Student: The target is the pathogenicity locus protein from Methanosarcinaceae: MSGSKKEETLKELMQMPGFGKKSAEQLWDLGIRSISELKERDPELMYLELIDLRGRHIDRCVLYGFREAVYYASHKNPEPDLLKWWNWSDKNMEKKKNEKK

The starting binder is: SFLREFRDFFRDLEDDEEDEKKRKLREYYESLPDEDKKEVVEIAGRVLSQSGFFDPAMFEEWYRELPEEAIEELLDSLLSHEEEVFEVIDELLQ

Folding the sequences together gives this model.
Amino acid sequence: MSGSKKEETLKELMQMPGFGKKSAEQLWDLGIRSISELKERDPELMYLELIDLRGRHIDRCVLYGFREAVYYASHKNPEPDLLKWWNWSDKNMEKKKNEKK
Amino acid sequence: SFLREFRDFFRDLEDDEEDEKKRKLREYYESLPDEDKKEVVEIAGRVLSQSGFFDPAMFEEWYRELPEEAIEELLDSLLSHEEEVFEVIDELLQ
Repeated sequence: MSGSKKEETLKELMQMPGFGKKSAEQLWDLGIRSISELKERDPELMYLELIDLRGRHIDRCVLYGFREAVYYASHKNPEPDLLKWWNWSDKNMEKKKNEKK
Repeated sequence: SFLREFRDFFRDLEDDEEDEKKRKLREYYESLPDEDKKEVVEIAGRVLSQSGFFDPAMFEEWYRELPEEAIEELLDSLLSHEEEVFEVIDELLQ
């Protein structure tokens, strides 16, 4: 078994800013096998699925990271500020929503 | 050293209610000199590096831009990862 499929997937997922080994494994456990697959995922559902999978509370900062990851996967030229997890907080999501109107 | 002082403080929080833990941690943090505040934030970042929003190689860059709300989120996350906090502190003390 030449380098596991898991190892190659984790290596790819860790290319996303702020994604280390543990967060890449979280994505693997959620069934994510490539960055491009994130385009089709809902970060809110990913967060709830991870809580269900782990059977315990998970910090909302993980959700902020999932929001960032879906954004990263969906944009060829991501804005540098949107690769900073704190800009995906609930407060900042409301701010972005209001500014677009 | 500050790391040992912080570890002792953090261990003493274990018996407190969640709201009291948050209050005490924030008061402690706010009382620290800037260099010690930075160490607390770095500990939080190392604990959460596996969560997808912290890259240790970029710590100096994002720390400079870190808003107060993000610091509050990081402090709350320390309380959610108590075992990892002790592991990180012990590694840094080596």

Every structure and binding outcome here is computed, not measured.

In the first round, is predicted binding enhanced by alanine in place of the binder's Asp55?

Tutor: No, essentially unaltered. Aspartate at this loop position only grazes the target's Gly18, and alanine grazes Gly18 and Gly20, so the acid seems to contribute little. The starting design stays as our template, the best so far.

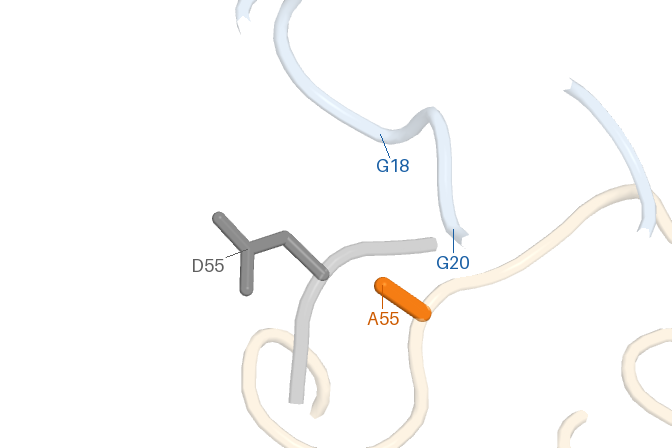
Alanine in place of Asp55 by the target's Gly18 and Gly20, with the old side chain gray, the new orange and target residues blue. Only one of the repeated predictions is pictured each time, with dashes for its possible hydrogen bonds; the discussion ignores those that don't recur across predictions.

Student: Is predicted binding preserved with aspartate in place of the binder's Glu84?

Tutor: Yes, essentially preserved. Neither acid makes steady contact with the target from this spot in the sixth helix. The template stands.

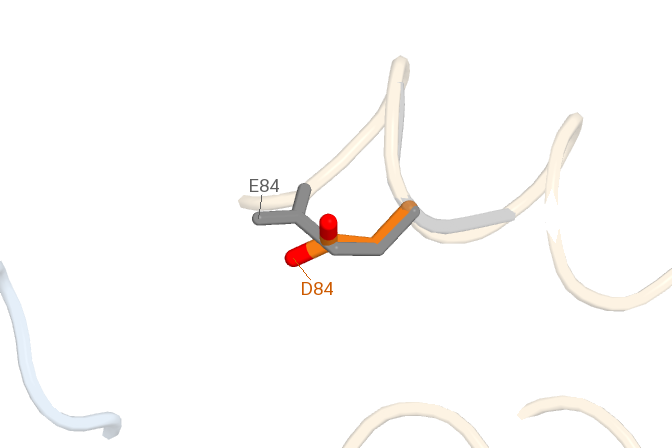
Aspartate in place of Glu84, with the old binder overlaid on the new pose.

Student: True or false: the template's predicted binding benefits from arginine in place of Ala70 and valine in place of Glu73.

Tutor: False; it suffers. In the template's fifth helix, Ala70 rests against the target's Trp85 and Trp86, and Glu73 packs and hydrogen-bonds with its Tyr64. The variant has no reliable pose. Arginine may crowd the rings, and valine's side chain cannot hydrogen-bond, but either could be responsible. Neither is kept.

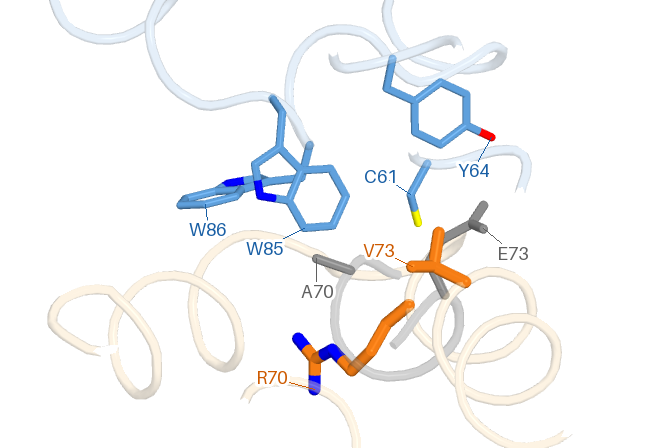
Arginine in place of Ala70 and valine in place of Glu73, with the target's Cys61, Tyr64, Trp85 and Trp86.

Student: What's the predicted effect of alanine in place of both Asp55 and Ser77 in the binder?

Tutor: Positive. Ala55 now forms a backbone-to-backbone hydrogen bond with the target's Gly18, and the binder's Phe54 packs there too. Ala77, in the fifth helix, loses serine's faint contact with the target's Asp59 and Cys61. Ala55 alone was neutral, so the gain may come from Ala77, which suits a helix, or from the combination. Both enter the template.

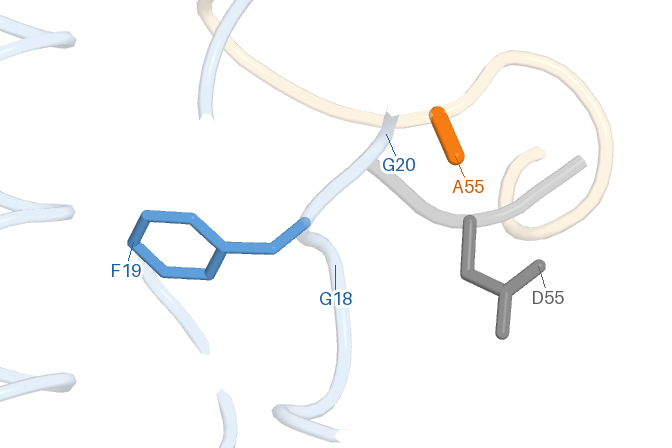
Alanine in place of Asp55, with the target's Gly18, Phe19 and Gly20.

Student: Briefly, how does histidine in place of the binder's Trp62 change modelled binding?

Tutor: It erodes it. Trp62, in the fourth helix, packs against the target's Trp86, while histidine leaves the binder without a convincing pose. Its smaller ring may not supply that contact, so the template is unchanged.

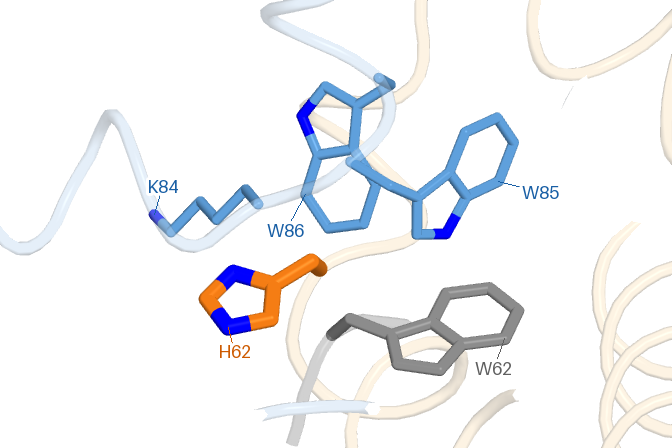
Histidine in place of Trp62, with the target's Lys84, Trp85 and Trp86.

Student: Glutamine in place of the binder's Trp62, with methionine in place of Leu66, would impair predicted recognition. True?

Tutor: Not true; it improves. Both new residues still pack against the target's Trp86, and Gln62 adds a hydrogen bond to its Trp85. The binder's Phe54 also gains contact with the target's Phe19 and Gly65. A flexible amide may fit where histidine's rigid ring could not, though the loop's Met66 may also matter. Both are carried forward.

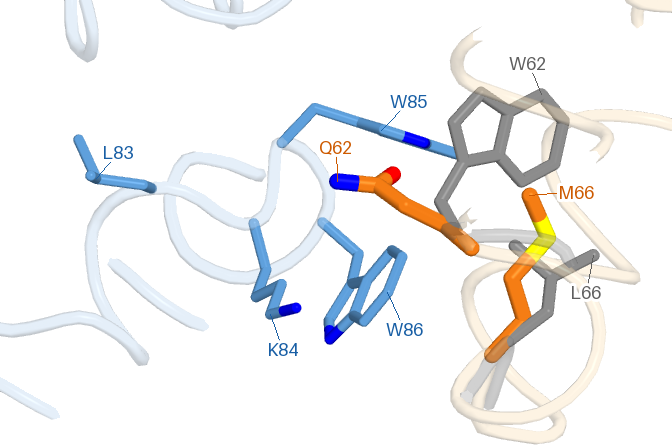
Glutamine in place of Trp62 and methionine in place of Leu66, with the target's Leu83, Lys84, Trp85 and Trp86.

Student: Is predicted binding enhanced by methionine in place of the binder's Phe54 and glycine in place of Ala70?

Tutor: No, greatly diminished. Phe54 lies against the target's Gly18, Phe19, Gly65, Glu68 and Trp85, and Ala70 against both tryptophans. The variant finds no dependable pose. Losing a broad ring and a close-fitting methyl probably weakens the packing, but this round cannot divide the blame. Both are dropped.

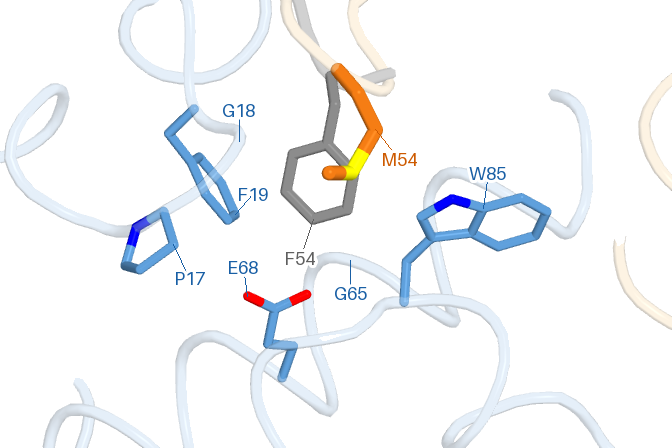
Methionine in place of Phe54, with the target's Pro17, Gly18, Phe19, Gly65, Glu68 and Trp85.

Student: Is predicted binding preserved with proline in place of the binder's Gly52 and aspartate in place of Leu74?

Tutor: No, it's sharply reduced. The template's Gly52 backbone hydrogen-bonds to the target's Gln26, and Leu74 packs against its Trp85. No trustworthy pose remains. Proline could distort the loop, and aspartate brings charge to a nonpolar contact. We keep neither.

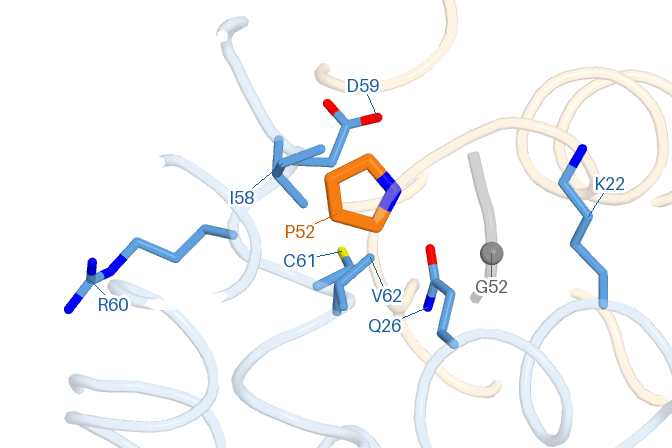
Proline in place of Gly52, overlaid on the earlier pose, with target residues including Lys22, Gln26 and Cys61.

Student: True or false: aspartate in place of the binder's Leu74, alone, would favor modelled binding.

Tutor: False; it strongly disfavors it. This replacement suffices to leave the pose uncertain, probably because a short, water-seeking acid cannot cover the target's Trp85 as leucine does. Proline's own effect remains unknown, and Leu74 stays.

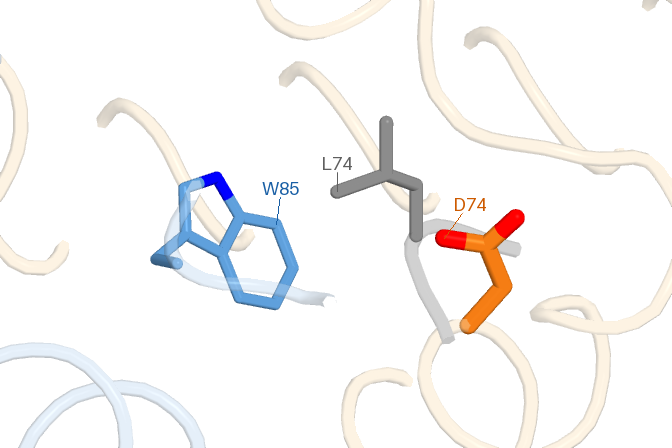
Aspartate in place of Leu74, beside the target's Trp85.

Student: What's the expected effect of glutamine in place of the binder's Ser51?

Tutor: Positive. Both residues only brush the target's Gln26, Asp59 and Val62 from the third helix, with glutamine also reaching Arg56. Elsewhere, the binder's Leu48 gains packing with the target's Cys61, Phe53 with its Gly65, and Gln62 a hydrogen bond to its Leu83 backbone. The benefit may therefore be indirect. Gln51 joins the template.

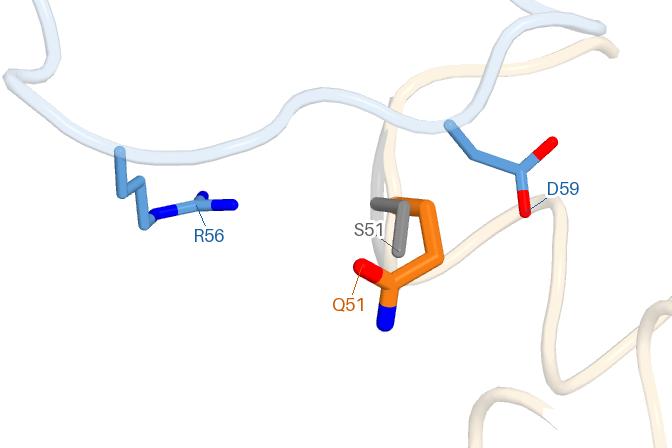
Glutamine in place of Ser51, with the target's Arg56 and Asp59.

Student: How does aspartate in place of Glu84 change this template's predicted binding?

Tutor: It leaves it as is. The position still has no steady partner, and although the binder's Gln51 now packs against the target's Asp59, that brings no clear gain. Glu84 remains.

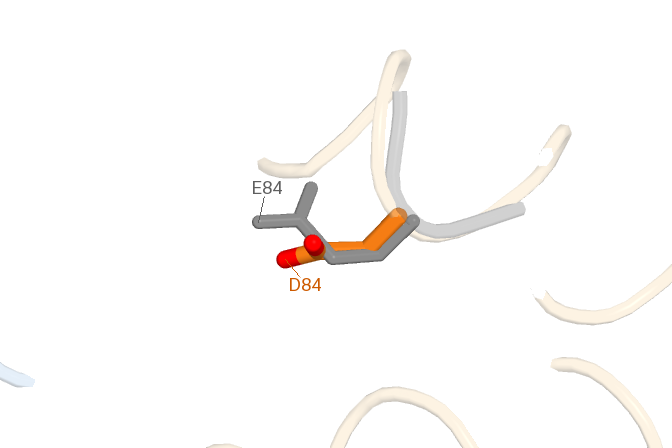
Aspartate in place of Glu84, with no target residue close enough to draw.

Student: Leucine in place of the binder's Phe59 would impair predicted recognition. True?

Tutor: True, severely. Phe59, in the fourth helix, packs against the target's Trp85, which leucine hardly reaches. The binder's Gln50 and Gly52 also lose backbone hydrogen bonds to the target's Lys22 and Gln26, and new contacts elsewhere don't compensate. Being nonpolar seems insufficient without the ring's reach, so Phe59 stays.

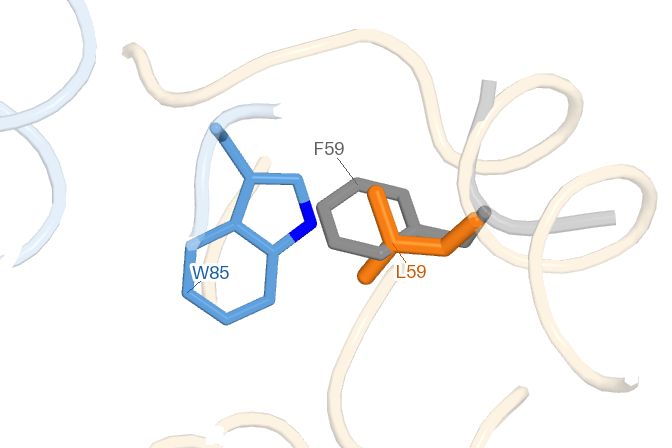
Leucine in place of Phe59, beside the target's Trp85.

Student: Is modelled binding enhanced by aspartate in place of the binder's Glu65?

Tutor: No, essentially unaltered. From the fourth helix, either acid forms a salt bridge with the target's Lys84 and packs against its Trp86, so the shorter chain apparently suffices. The template keeps Glu65.

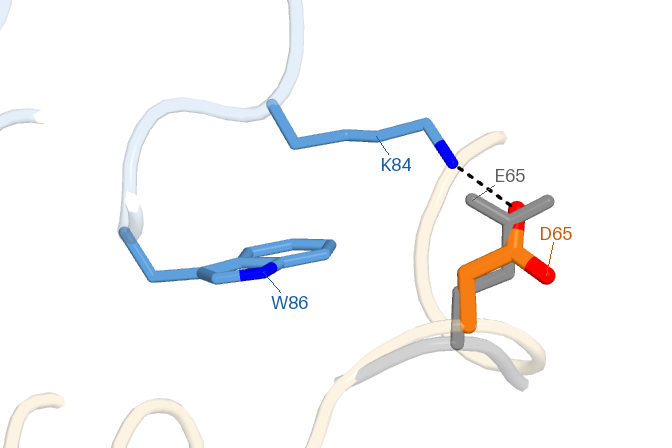
Aspartate in place of Glu65, with the target's Lys84 and Trp86.

Student: Is predicted binding preserved with aspartate in place of the binder's Glu65 and glutamine in place of Pro67?

Tutor: No, it's much reduced. The salt bridge survives, but Gln67 only skims the target's Trp86, where proline packed, and Asp65 no longer packs there. Since Asp65 alone was neutral, losing proline is the likelier cause; its ring may both cover the tryptophan and brace the loop. Neither is adopted.

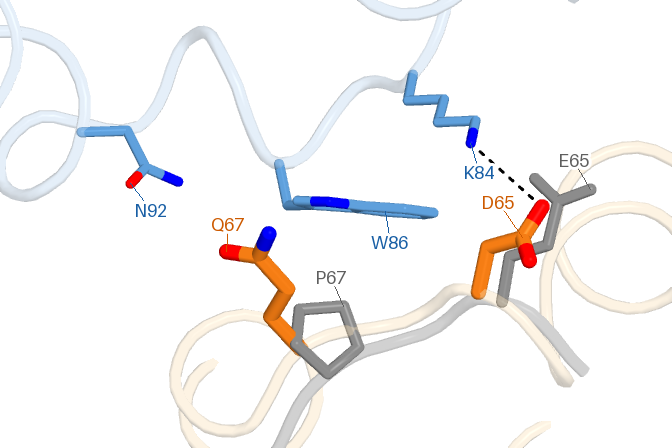
Aspartate in place of Glu65 and glutamine in place of Pro67, with the target's Lys84, Trp86 and Asn92.

Student: True or false: isoleucine in place of both Phe53 and Met66 in the binder would favor predicted binding.

Tutor: False; it strongly disfavors it. Phe53 packs against the target's Cys61, Gly65 and Trp85, and Met66 against its Trp86. The variant has no credible pose. Isoleucine branches near the backbone and may fit either loop poorly, though we can't tell which. The template holds.

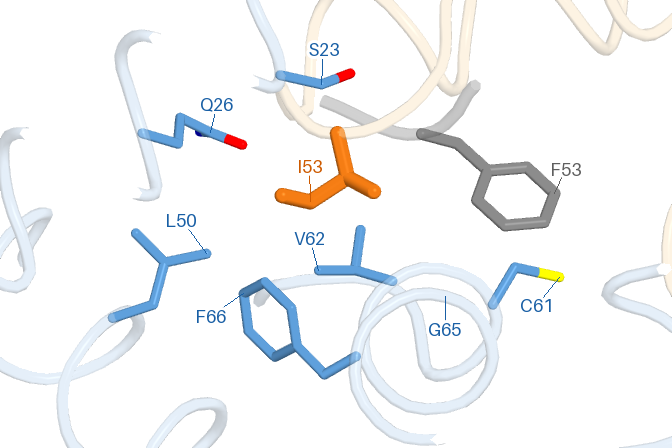
Isoleucine in place of Phe53, with target residues including Cys61, Val62 and Gly65.

Student: What's the predicted effect of leucine in place of the binder's Phe54 and lysine in place of Pro67?

Tutor: Strongly negative. Leu54 retains the target's Gly18, Phe19 and Trp85 but loses Gly65 and Glu68, while Lys67 has no steady contact with Trp86. The binder's Gln62 and Glu69 also lose hydrogen bonds to the target's Trp85 and Asn92. Either lost ring could be responsible, and both replacements are discarded.

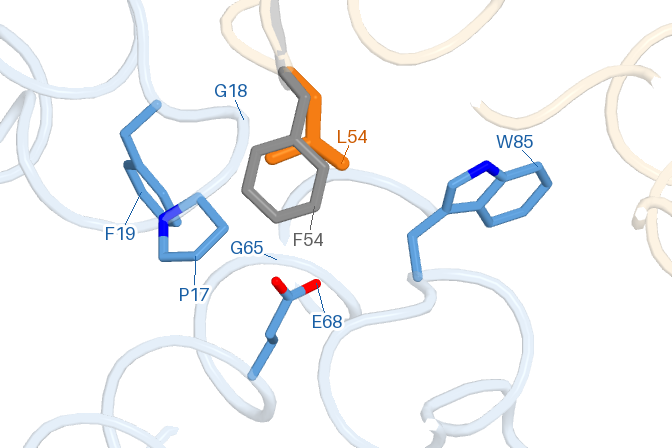
Leucine in place of Phe54, with the target's Pro17, Gly18, Phe19, Gly65, Glu68 and Trp85.

Student: Briefly, how does glycine in place of the binder's Ala70, alone, change expected binding?

Tutor: It erodes it. Glycine scarcely touches the target's Trp85 and Trp86, and the binder loses Gln62's hydrogen bond to Trp85 and Met58's packing against the target's Pro17. Alanine's methyl probably fills a small space while steadying the helix, so it stays.

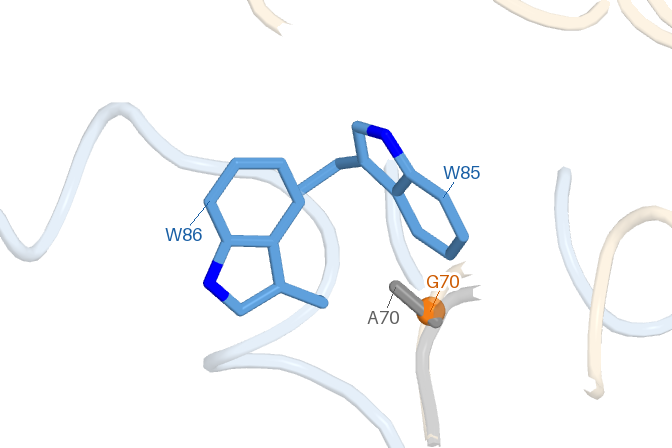
Glycine in place of Ala70, with the target's Trp85 and Trp86.

Student: Arginine in place of the binder's Ser80 would impair predicted recognition. True?

Tutor: Not true; it improves. Serine, in the fifth helix, has no steady target contact, whereas arginine forms a salt bridge with the target's Asp59. Its length and positive charge likely explain the gain. Arg80 enters the template.

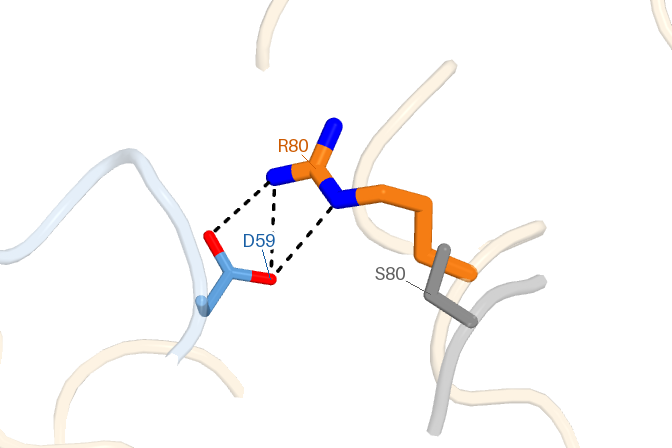
Arginine in place of Ser80, with the target's Asp59.

Student: Is predicted binding enhanced by glycine in place of the binder's Ala70 and aspartate in place of Glu84?

Tutor: No, diminished. Gly70 again makes little contact with the target's tryptophans, and the binder's Gly52 loses its hydrogen bond to the target's Gln26. Asp84 has no steady contact and was neutral before, which points to glycine. Neither is kept.

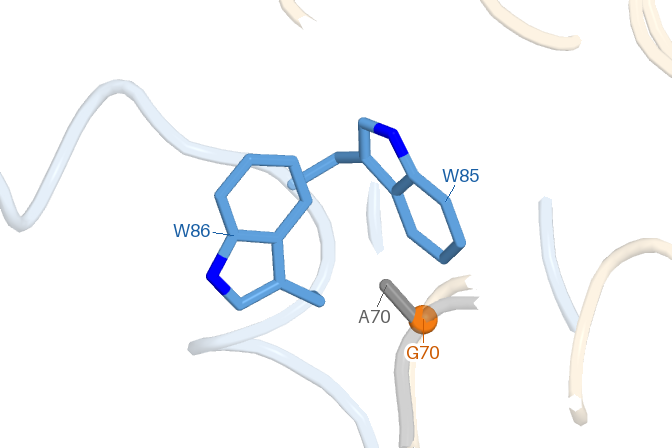
Glycine in place of Ala70, with the target's Trp85 and Trp86.

Student: Which design is best overall?

Tutor: The template carrying Gln51, Ala55, Gln62, Met66, Ala77 and Arg80, which has a confidently modelled interface and is predicted to bind far better than the starting design: SFLREFRDFFRDLEDDEEDEKKRKLREYYESLPDEDKKEVVEIAGRVLSQQGFFAPAMFEEQYREMPEEAIEELLDALLRHEEEVFEVIDELLQ

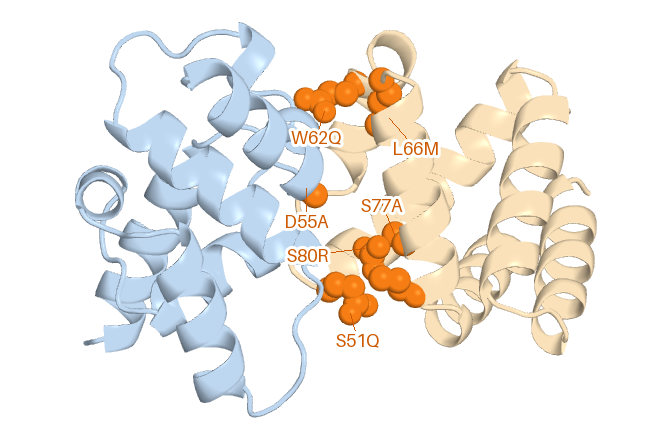
The final complex, with the target pale blue, the binder pale orange and side chains differing from the start as orange spheres.

Student: What does this target want from a binder?

Tutor: The predictions favor close packing around the target's Trp85 and Trp86. On the binder, that means an aromatic ring at 59, nonpolar leucine at 74, small alanine at 70, and probably proline at 67. Gln62 with Met66 adds hydrogen bonding to that packing. Phe53 and Phe54 extend the contact toward the target's Cys61 and Phe19, though they were only replaced alongside other residues.

Around this core, the predictions favor the binder's Arg80 opposite the target's Asp59, glutamine at 51, and the alanine pair at 55 and 77. Either acid serves at binder position 65, opposite the target's Lys84, and at 84, away from the interface. They disfavor an acid at 74, glycine at 70, leucine at 59 and histidine at 62.